Interviewer: The target is a bacterial P-II family nitrogen regulator: MPLTQRKLVTIIAESALESLLVRDLKRLGVSGYTVADVRGEGARGKRKGDWDQNRTICLTSICQSPLAHAILDHLAATYFEDYAIVAYLSDVDVHRANKF

The starting binder is: MSLVVRDENDRIVLMIFNPKIEADEDGLIVRVKGFVIRLRVDDDGKVTVQFENSDPIPIVGDNGRITIES

The predicted pose of the binder on its target:
């Protein structure tokens, strides 16, 4: 079974945007997505009592190129400069590509 | 202000809202909400993104363009 290339959509955003971004992805028709908590510069608190109320999430979805580009176009058209969003596409090779 | 990378077909493949951008001999250093990201473009227009402590990820294979948009 040959590997087939697909796009991996990666969206890094403030956790407060999770429900909006998931709704967007569902409306645009992704077959699935993953959400993870992530940390960057200024890492999550390491002491008892520390918490990250400005937590950052990473949303990922594997999809065909037209949908992947539509997702990025939607983000560019919908979200304002006040939000912290990093979004990008990369290539992945997958088995059983018809599931994506 | 936004930082945008477009591919050879003028499609957006990366966007970052409200970054702080610096440059050095290795490329652009992009800071946004606790992330430090390095963007590099080579002679063929191959663009990679590298998060701190991670391997570079190719996002455009050739003829990529990086722009700063208001």
């Amino acid at each position: 079974m040959p590997l087939t290339q697909r796009k991996l959509v990666t969206i890094i955003a403030e956790s407060a945007l999770e429900s909006l971004l998931v709704r967007d992805l569902k409306r645009l028709g992704v077959s699935g997505y993953t959400v993870a908590d992530v940390r960057g510069e200024g890492a999550r608190g390491k002491r008892k009592g520390d918490w990250d109320q400005n937590r950052t999430i990473c949303l990922t979805s594997i999809c065909q190129s037209p949908l992947a580009h539509a997702i990025l176009d939607h983000l560019a058209a919908t979200y304002f400069e006040d939000y912290a969003i990093v979004a990008y596409l990369s290539d992945v090779d997958v088995h059983r590509a018809n599931k994506f | 202000m936004s930082l945008v990378v477009r591919d050879e077909n003028d499609r957006i493949v990366l966007m970052i809202f409200n970054p702080k951008i610096e440059a050095d001999e290795d490329g652009l250093i992009v800071r946004v909400k606790g992330f430090v990201i390095r963007l590099r473009v080579d002679d063929d227009g191959k663009v990679t993104v590298q998060f701190e402590n991670s391997d570079p990820i190719p996002i455009v294979g050739d003829n990529g363009r990086i722009t700063i948009e208001s």

Designer: All structures and outcomes here are computed predictions, and none has been confirmed by experiment.

Interviewer: Binder Ser2, on the first strand, makes no stable contact. How does S2K change predicted affinity?

Designer: It rises, making this the template, the design later rounds build on. Lys2 only grazes target Ala76 and Glu81, so charge attraction to the glutamate is a tentative explanation.

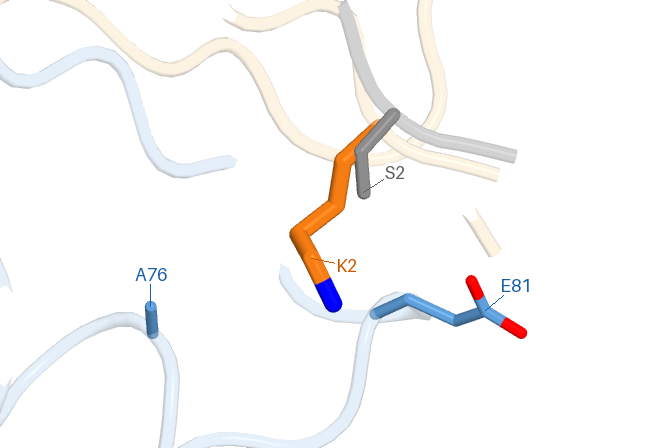
S2K near target Ala76 and Glu81, with old side chains gray, new ones orange and target residues blue. These views use one predicted model apiece and draw its polar contacts as dashes; the text goes by what most predictions agree on, which may be fewer bonds.

Interviewer: Ile16, on the binder's second strand, rests against target Val86. Does I16L raise predicted binding?

Designer: It doesn't; it lowers it sharply, and the binder cannot be placed reliably. Isoleucine's branch near the backbone may suit this strand better.

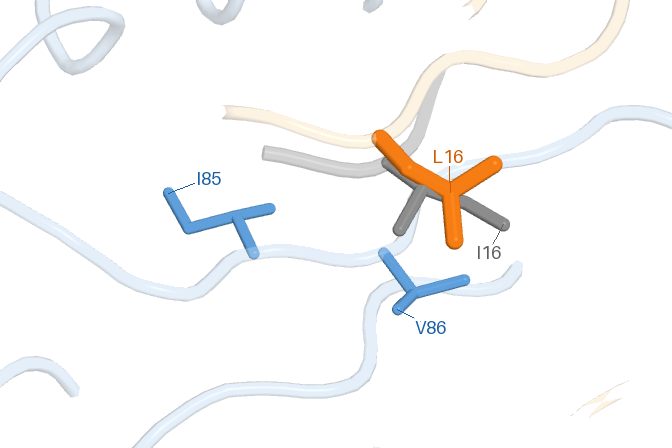
I16L with target Ile85 and Val86.

Interviewer: Binder loop residue Lys33 touches target Ala84, and strand residue Phe35 touches target Ile12, Val38 and Thr56. Is K33L/F35L predicted to hold on as well?

Designer: Yes, and even better, so both mutations join the template. Leu33 reaches target Ile12, Ala13, Glu14 and Ala84, while Leu35 keeps only Ile12. Leucine plausibly suits this largely nonpolar patch better than lysine, though either mutation could be responsible.

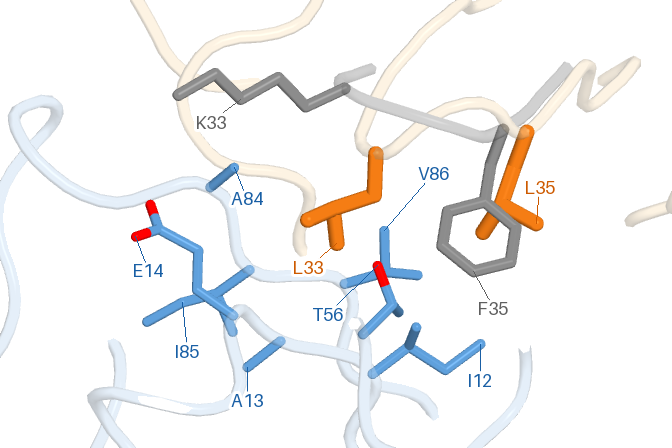
K33L/F35L with target Ile12, Ala13, Glu14, Thr56 and Ala84.

Interviewer: Binder strand residue Ile59 brushes target Tyr88 and Leu89. Describe predicted affinity after I59V.

Designer: It holds steady, and the template stays. Val59 skims target Leu89, and binder Val60 gains a backbone hydrogen bond there, to no evident benefit.

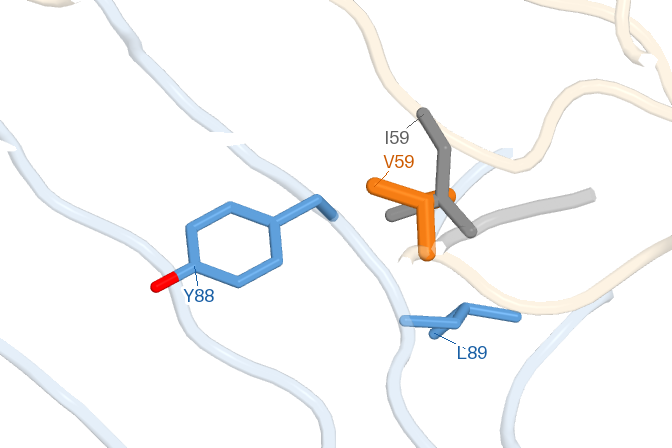
I59V with target Tyr88 and Leu89.

Interviewer: K2S/L33K reverts the lysine near target Ala76 and the leucine on the target's Ile12 patch. Does predicted binding rise?

Designer: No, it drops steeply. Ser2 loses contact, and Lys33 keeps target Ala84 but trades the remaining patch for Trp51. Evidently F35L alone cannot sustain the gains.

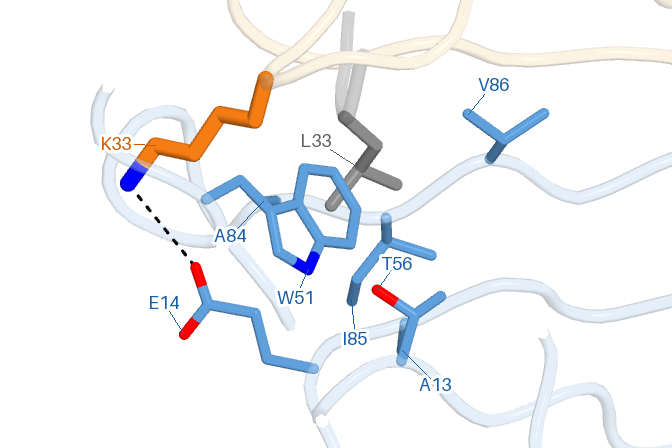
L33K with target Ala13, Glu14, Trp51 and Ala84.

Interviewer: Leu14, on the binder's second strand, lies against target Tyr88. Does the L14A model hold on as well?

Designer: Yes, just as well, though the template keeps leucine. Ala14 still touches target Tyr88, suggesting bulk is dispensable here.

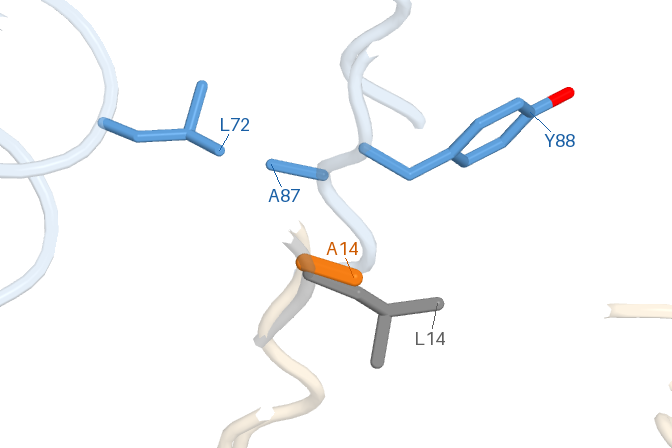
L14A with target Leu72, Ala87 and Tyr88.

Interviewer: On the binder's strands, Phe17 contacts target Tyr79, Phe80 and Ile85, Ile37 contacts Val86, and Phe51 contacts Ile12 and Tyr88. What does F17A/I37F/F51L do to predicted affinity?

Designer: It stays level, so nothing is adopted. Ala17 retains target Phe80 and its backbone bond to Ile85. Phe37 adds target Ile12, which Leu51 hardly reaches. Binder Lys2 forms a salt bridge with target Glu81, so gains may offset losses.

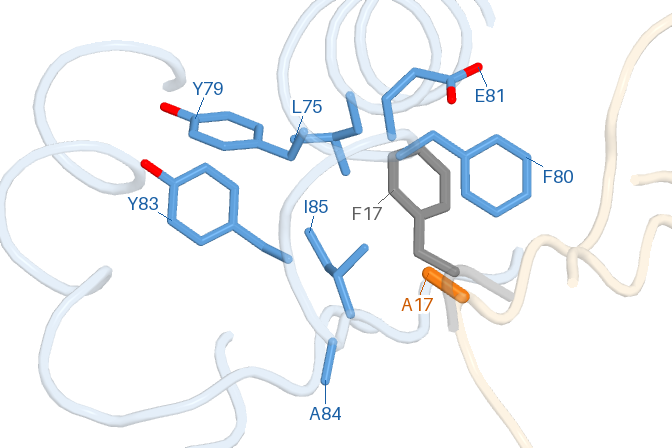
F17A with target Tyr79, Phe80, Glu81 and Ile85.

Interviewer: Binder loop residue Arg11 meets target His69, Leu35 meets target Ile12, and Ile37 meets target Val86. Does R11N/L35M/I37W raise predicted binding?

Designer: It lowers it greatly. Asn11 and Met35 keep their partners, while Trp37 adds target Ile12 and Tyr88, both of which binder Phe51 loses. The large tryptophan may crowd it out.

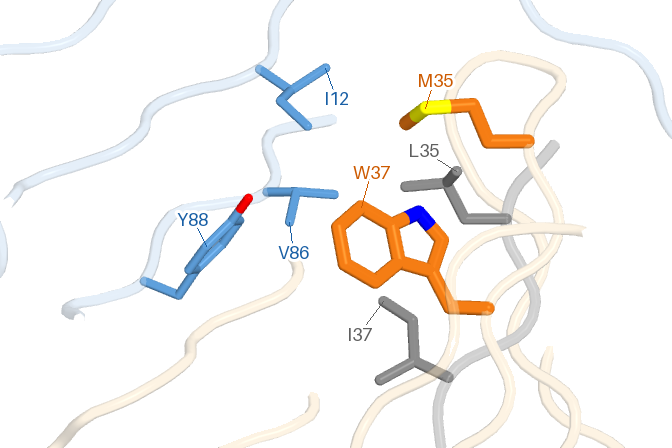
I37W and L35M with target Ile12, Val86 and Tyr88.

Interviewer: R11K/I16Q changes the residues touching target His69 and Val86. Is the predicted hold as good?

Designer: No, it is far weaker. Both contacts persist, but polar glutamine probably suits the target's valine poorly. The lysine could also contribute.

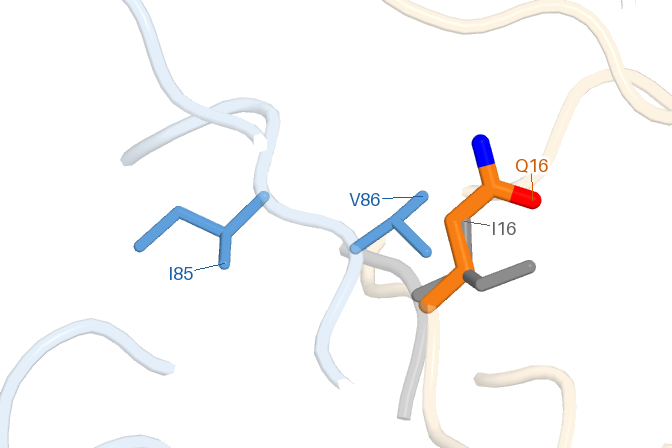
I16Q with target Ile85 and Val86.

Interviewer: Binder Met15, on the second strand, covers target helix residues Leu72, Leu75 and Ala76, while Phe17 lies by target Tyr79 and Phe80. Describe predicted affinity for M15A/F17Q.

Designer: It falls heavily. Both positions touch target Phe80 and keep their backbone bonds, but the helix contacts vanish. Losing that hydrophobic cover is a likely cause.

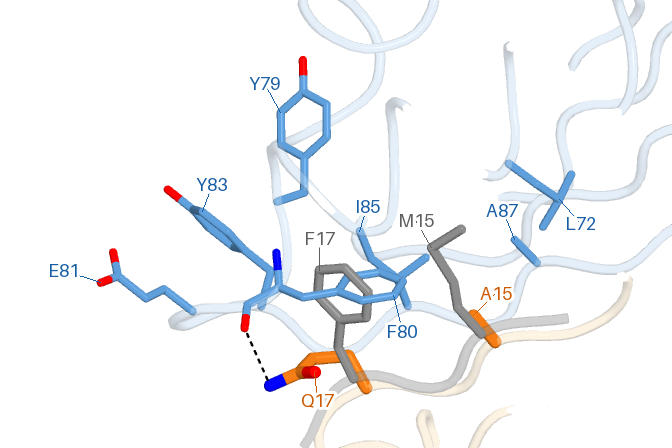
M15A/F17Q with target Leu72, Tyr79, Phe80, Ile85 and Ala87.

Interviewer: Binder Arg11, its loop neighbor Ile12, and Leu14 touch target His69, Leu72 and Tyr88, respectively. Does R11A/I12L/L14V improve predicted binding?

Designer: No, it is much worse. Leu12 and Val14 keep their partners, but Ala11 scarcely reaches target His69, and binder Met15 leaves target Leu72. A looser fit along the helix may be responsible.

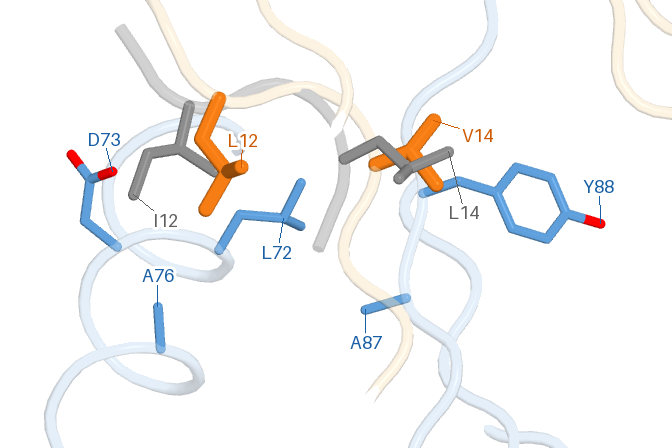
I12L and L14V with target Leu72, Ala76 and Tyr88.

Interviewer: Binder loop residue Asn18 grazes target Glu81, Tyr83 and Ala84, and strand residue Val32 touches that alanine. Does the N18M/V32L model hold on as well?

Designer: No, far less well. Met18 lies against target Glu81, Asp82 and Tyr83, and Leu32 keeps Ala84. Methionine may suit that acidic loop poorly, but the contacts offer no clear explanation.

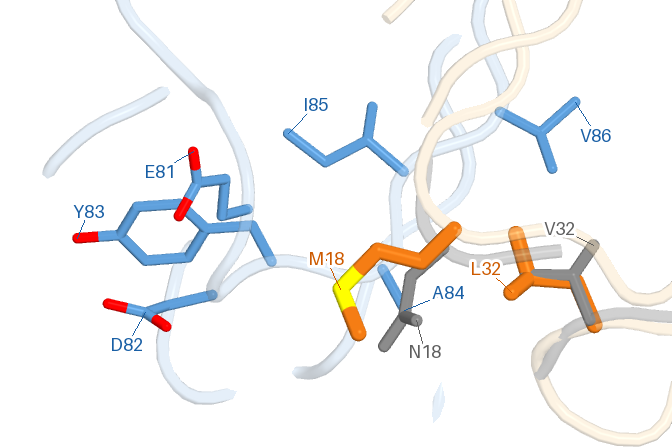
N18M/V32L with target Glu81, Asp82, Tyr83 and Ala84.

Interviewer: Binder Ile12 touches target Leu72, and Leu33 covers target Ile12, Ala13, Glu14 and Ala84. How does I12L/L33E affect predicted affinity?

Designer: It falls. Leu12 keeps target Leu72 and hydrogen-bonds to His69 through its backbone, but Glu33 retains only target Ala84. Lost packing and repulsion from target Glu14 are plausible causes.

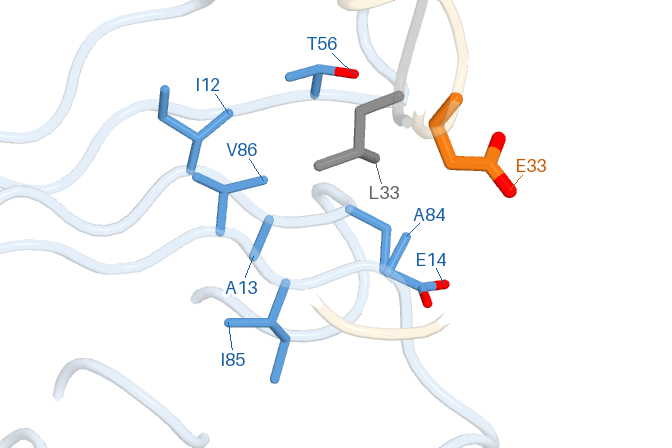
L33E with target Ile12, Ala13, Glu14 and Ala84.

Interviewer: Binder Val13 pairs its backbone with target Leu89, and Phe51 contacts target Ile12 and Tyr88. Does V13A/F51S raise predicted binding?

Designer: It doesn't; it cuts it severely. Ala13 keeps the pairing, but Ser51 makes no lasting contact, and binder Ile37 leaves target Val86. The hydrophobic cluster probably loosens.

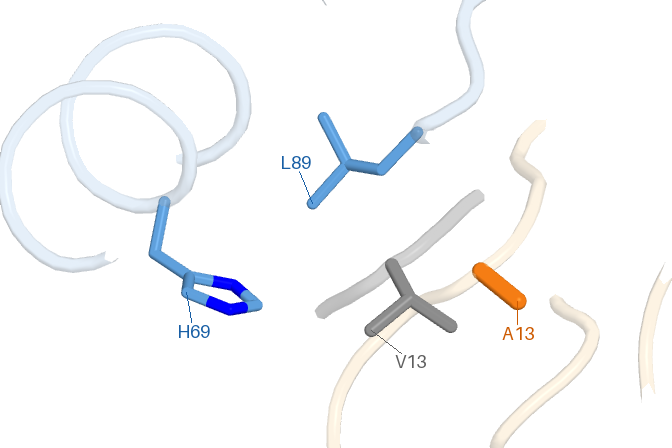
V13A with target His69 and Leu89.

Interviewer: Binder Phe17 touches target Tyr79, Phe80 and Ile85, and Leu33 covers the target's Ile12 patch. Is F17M/L33K predicted to hold on as well?

Designer: No, less well. Met17 preserves those contacts, whereas Lys33 keeps only target Ala84, which again suggests leucine fits better there.

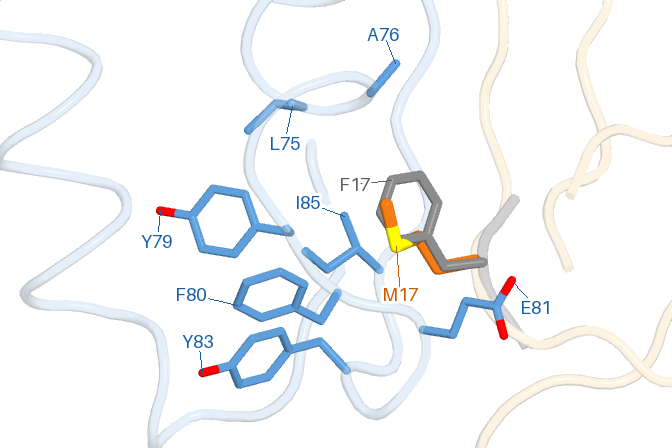
F17M with target Tyr79, Phe80 and Ile85.

Interviewer: Binder Met1's backbone hydrogen-bonds to target Glu81, Arg11 touches target His69, and Phe17 sits by target Phe80. Describe predicted affinity after M1N/R11N/F17D.

Designer: It plunges. Asn1 loses the bond, Asn11 keeps its contact, and Asp17 retains only backbone pairing with target Ile85. A negative charge beside the target's aromatic rings and Glu81 is probably unfavorable.

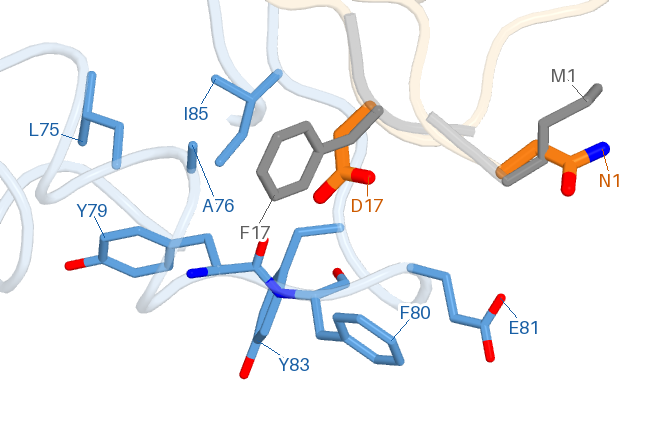
F17D and M1N with target Tyr79, Phe80, Glu81 and Ile85.

Interviewer: Binder strand residues Val4 and Val49 have no regular contacts, while Phe17 meets target Tyr79, Phe80 and Ile85. Does V4I/F17A/V49I raise predicted binding?

Designer: It does, and all three enter the template. Binder Lys2, Ile4, Met15 and Ala17 surround target Phe80, Lys2 forms a salt bridge with target Glu81, and Ile49 reaches target Tyr88. Alanine may make room for its neighbors, but F17A also appears in a neutral round, so no single mutation gets the credit.

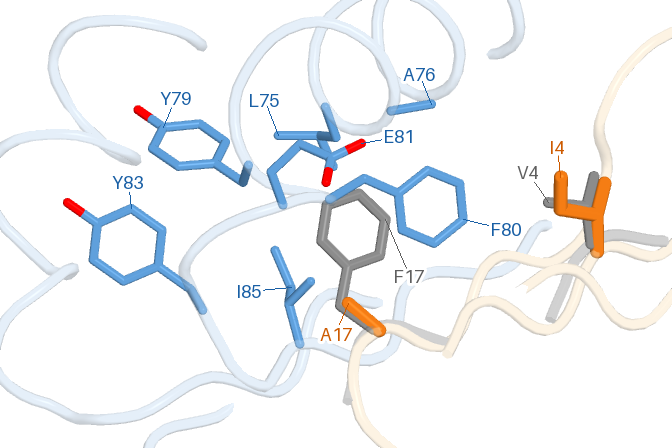
F17A and V4I with target Tyr79, Phe80, Glu81 and Ile85.

Interviewer: Binder Val13 makes its backbone bond to target Leu89. Does the V13I model hold on as well?

Designer: Yes, about equally, so valine stays. Ile13 keeps the bond, and its extra carbon apparently adds little.

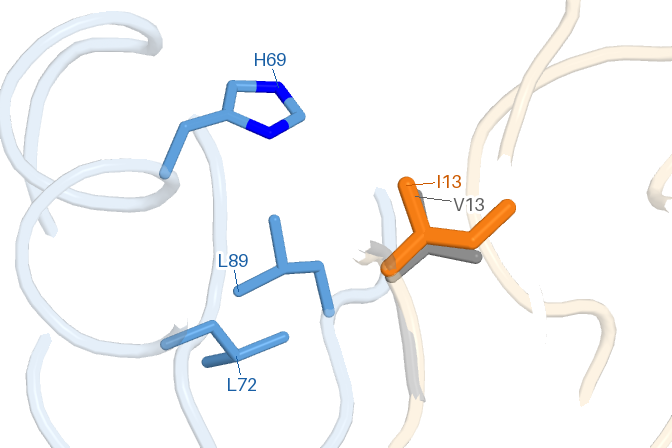
V13I with target His69, Leu72 and Leu89.

Interviewer: Which design is best overall?

Designer: The one carrying S2K/V4I/F17A/K33L/F35L/V49I, with a confidently modelled interface and far stronger predicted binding than the start: MKLIVRDENDRIVLMIANPKIEADEDGLIVRVLGLVIRLRVDDDGKVTIQFENSDPIPIVGDNGRITIES

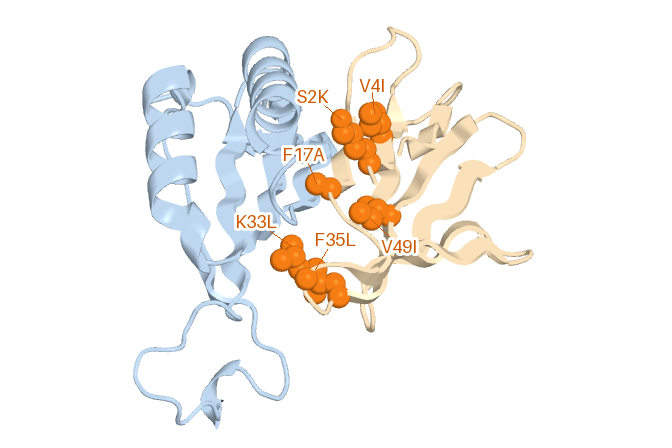
The final complex, with the target pale blue, the binder pale orange and side chains that differ from the start as orange spheres.

Interviewer: What does this target want from a binder?

Designer: The predictions favor a strand whose positions 13, 15 and 17 pair with the backbone of target Leu89, Ala87 and Ile85. Around it, they favor hydrophobic packing: Met15 against the target helix, Ile16 and Ile37 on target Val86, Leu33 and Leu35 on target Ile12, and Ile49 and Phe51 on target Tyr88. Binder Ile4 and Ala17 suit target Phe80, with Lys2 beside target Glu81. Position 14 can be small.

They disfavor leucine at binder position 16 most clearly. Less certainly, since these mutations come in combinations, they argue against charge at 33, polar residues at 16, 17 or 51, alanine at 15, tryptophan at 37 and replacing Arg11.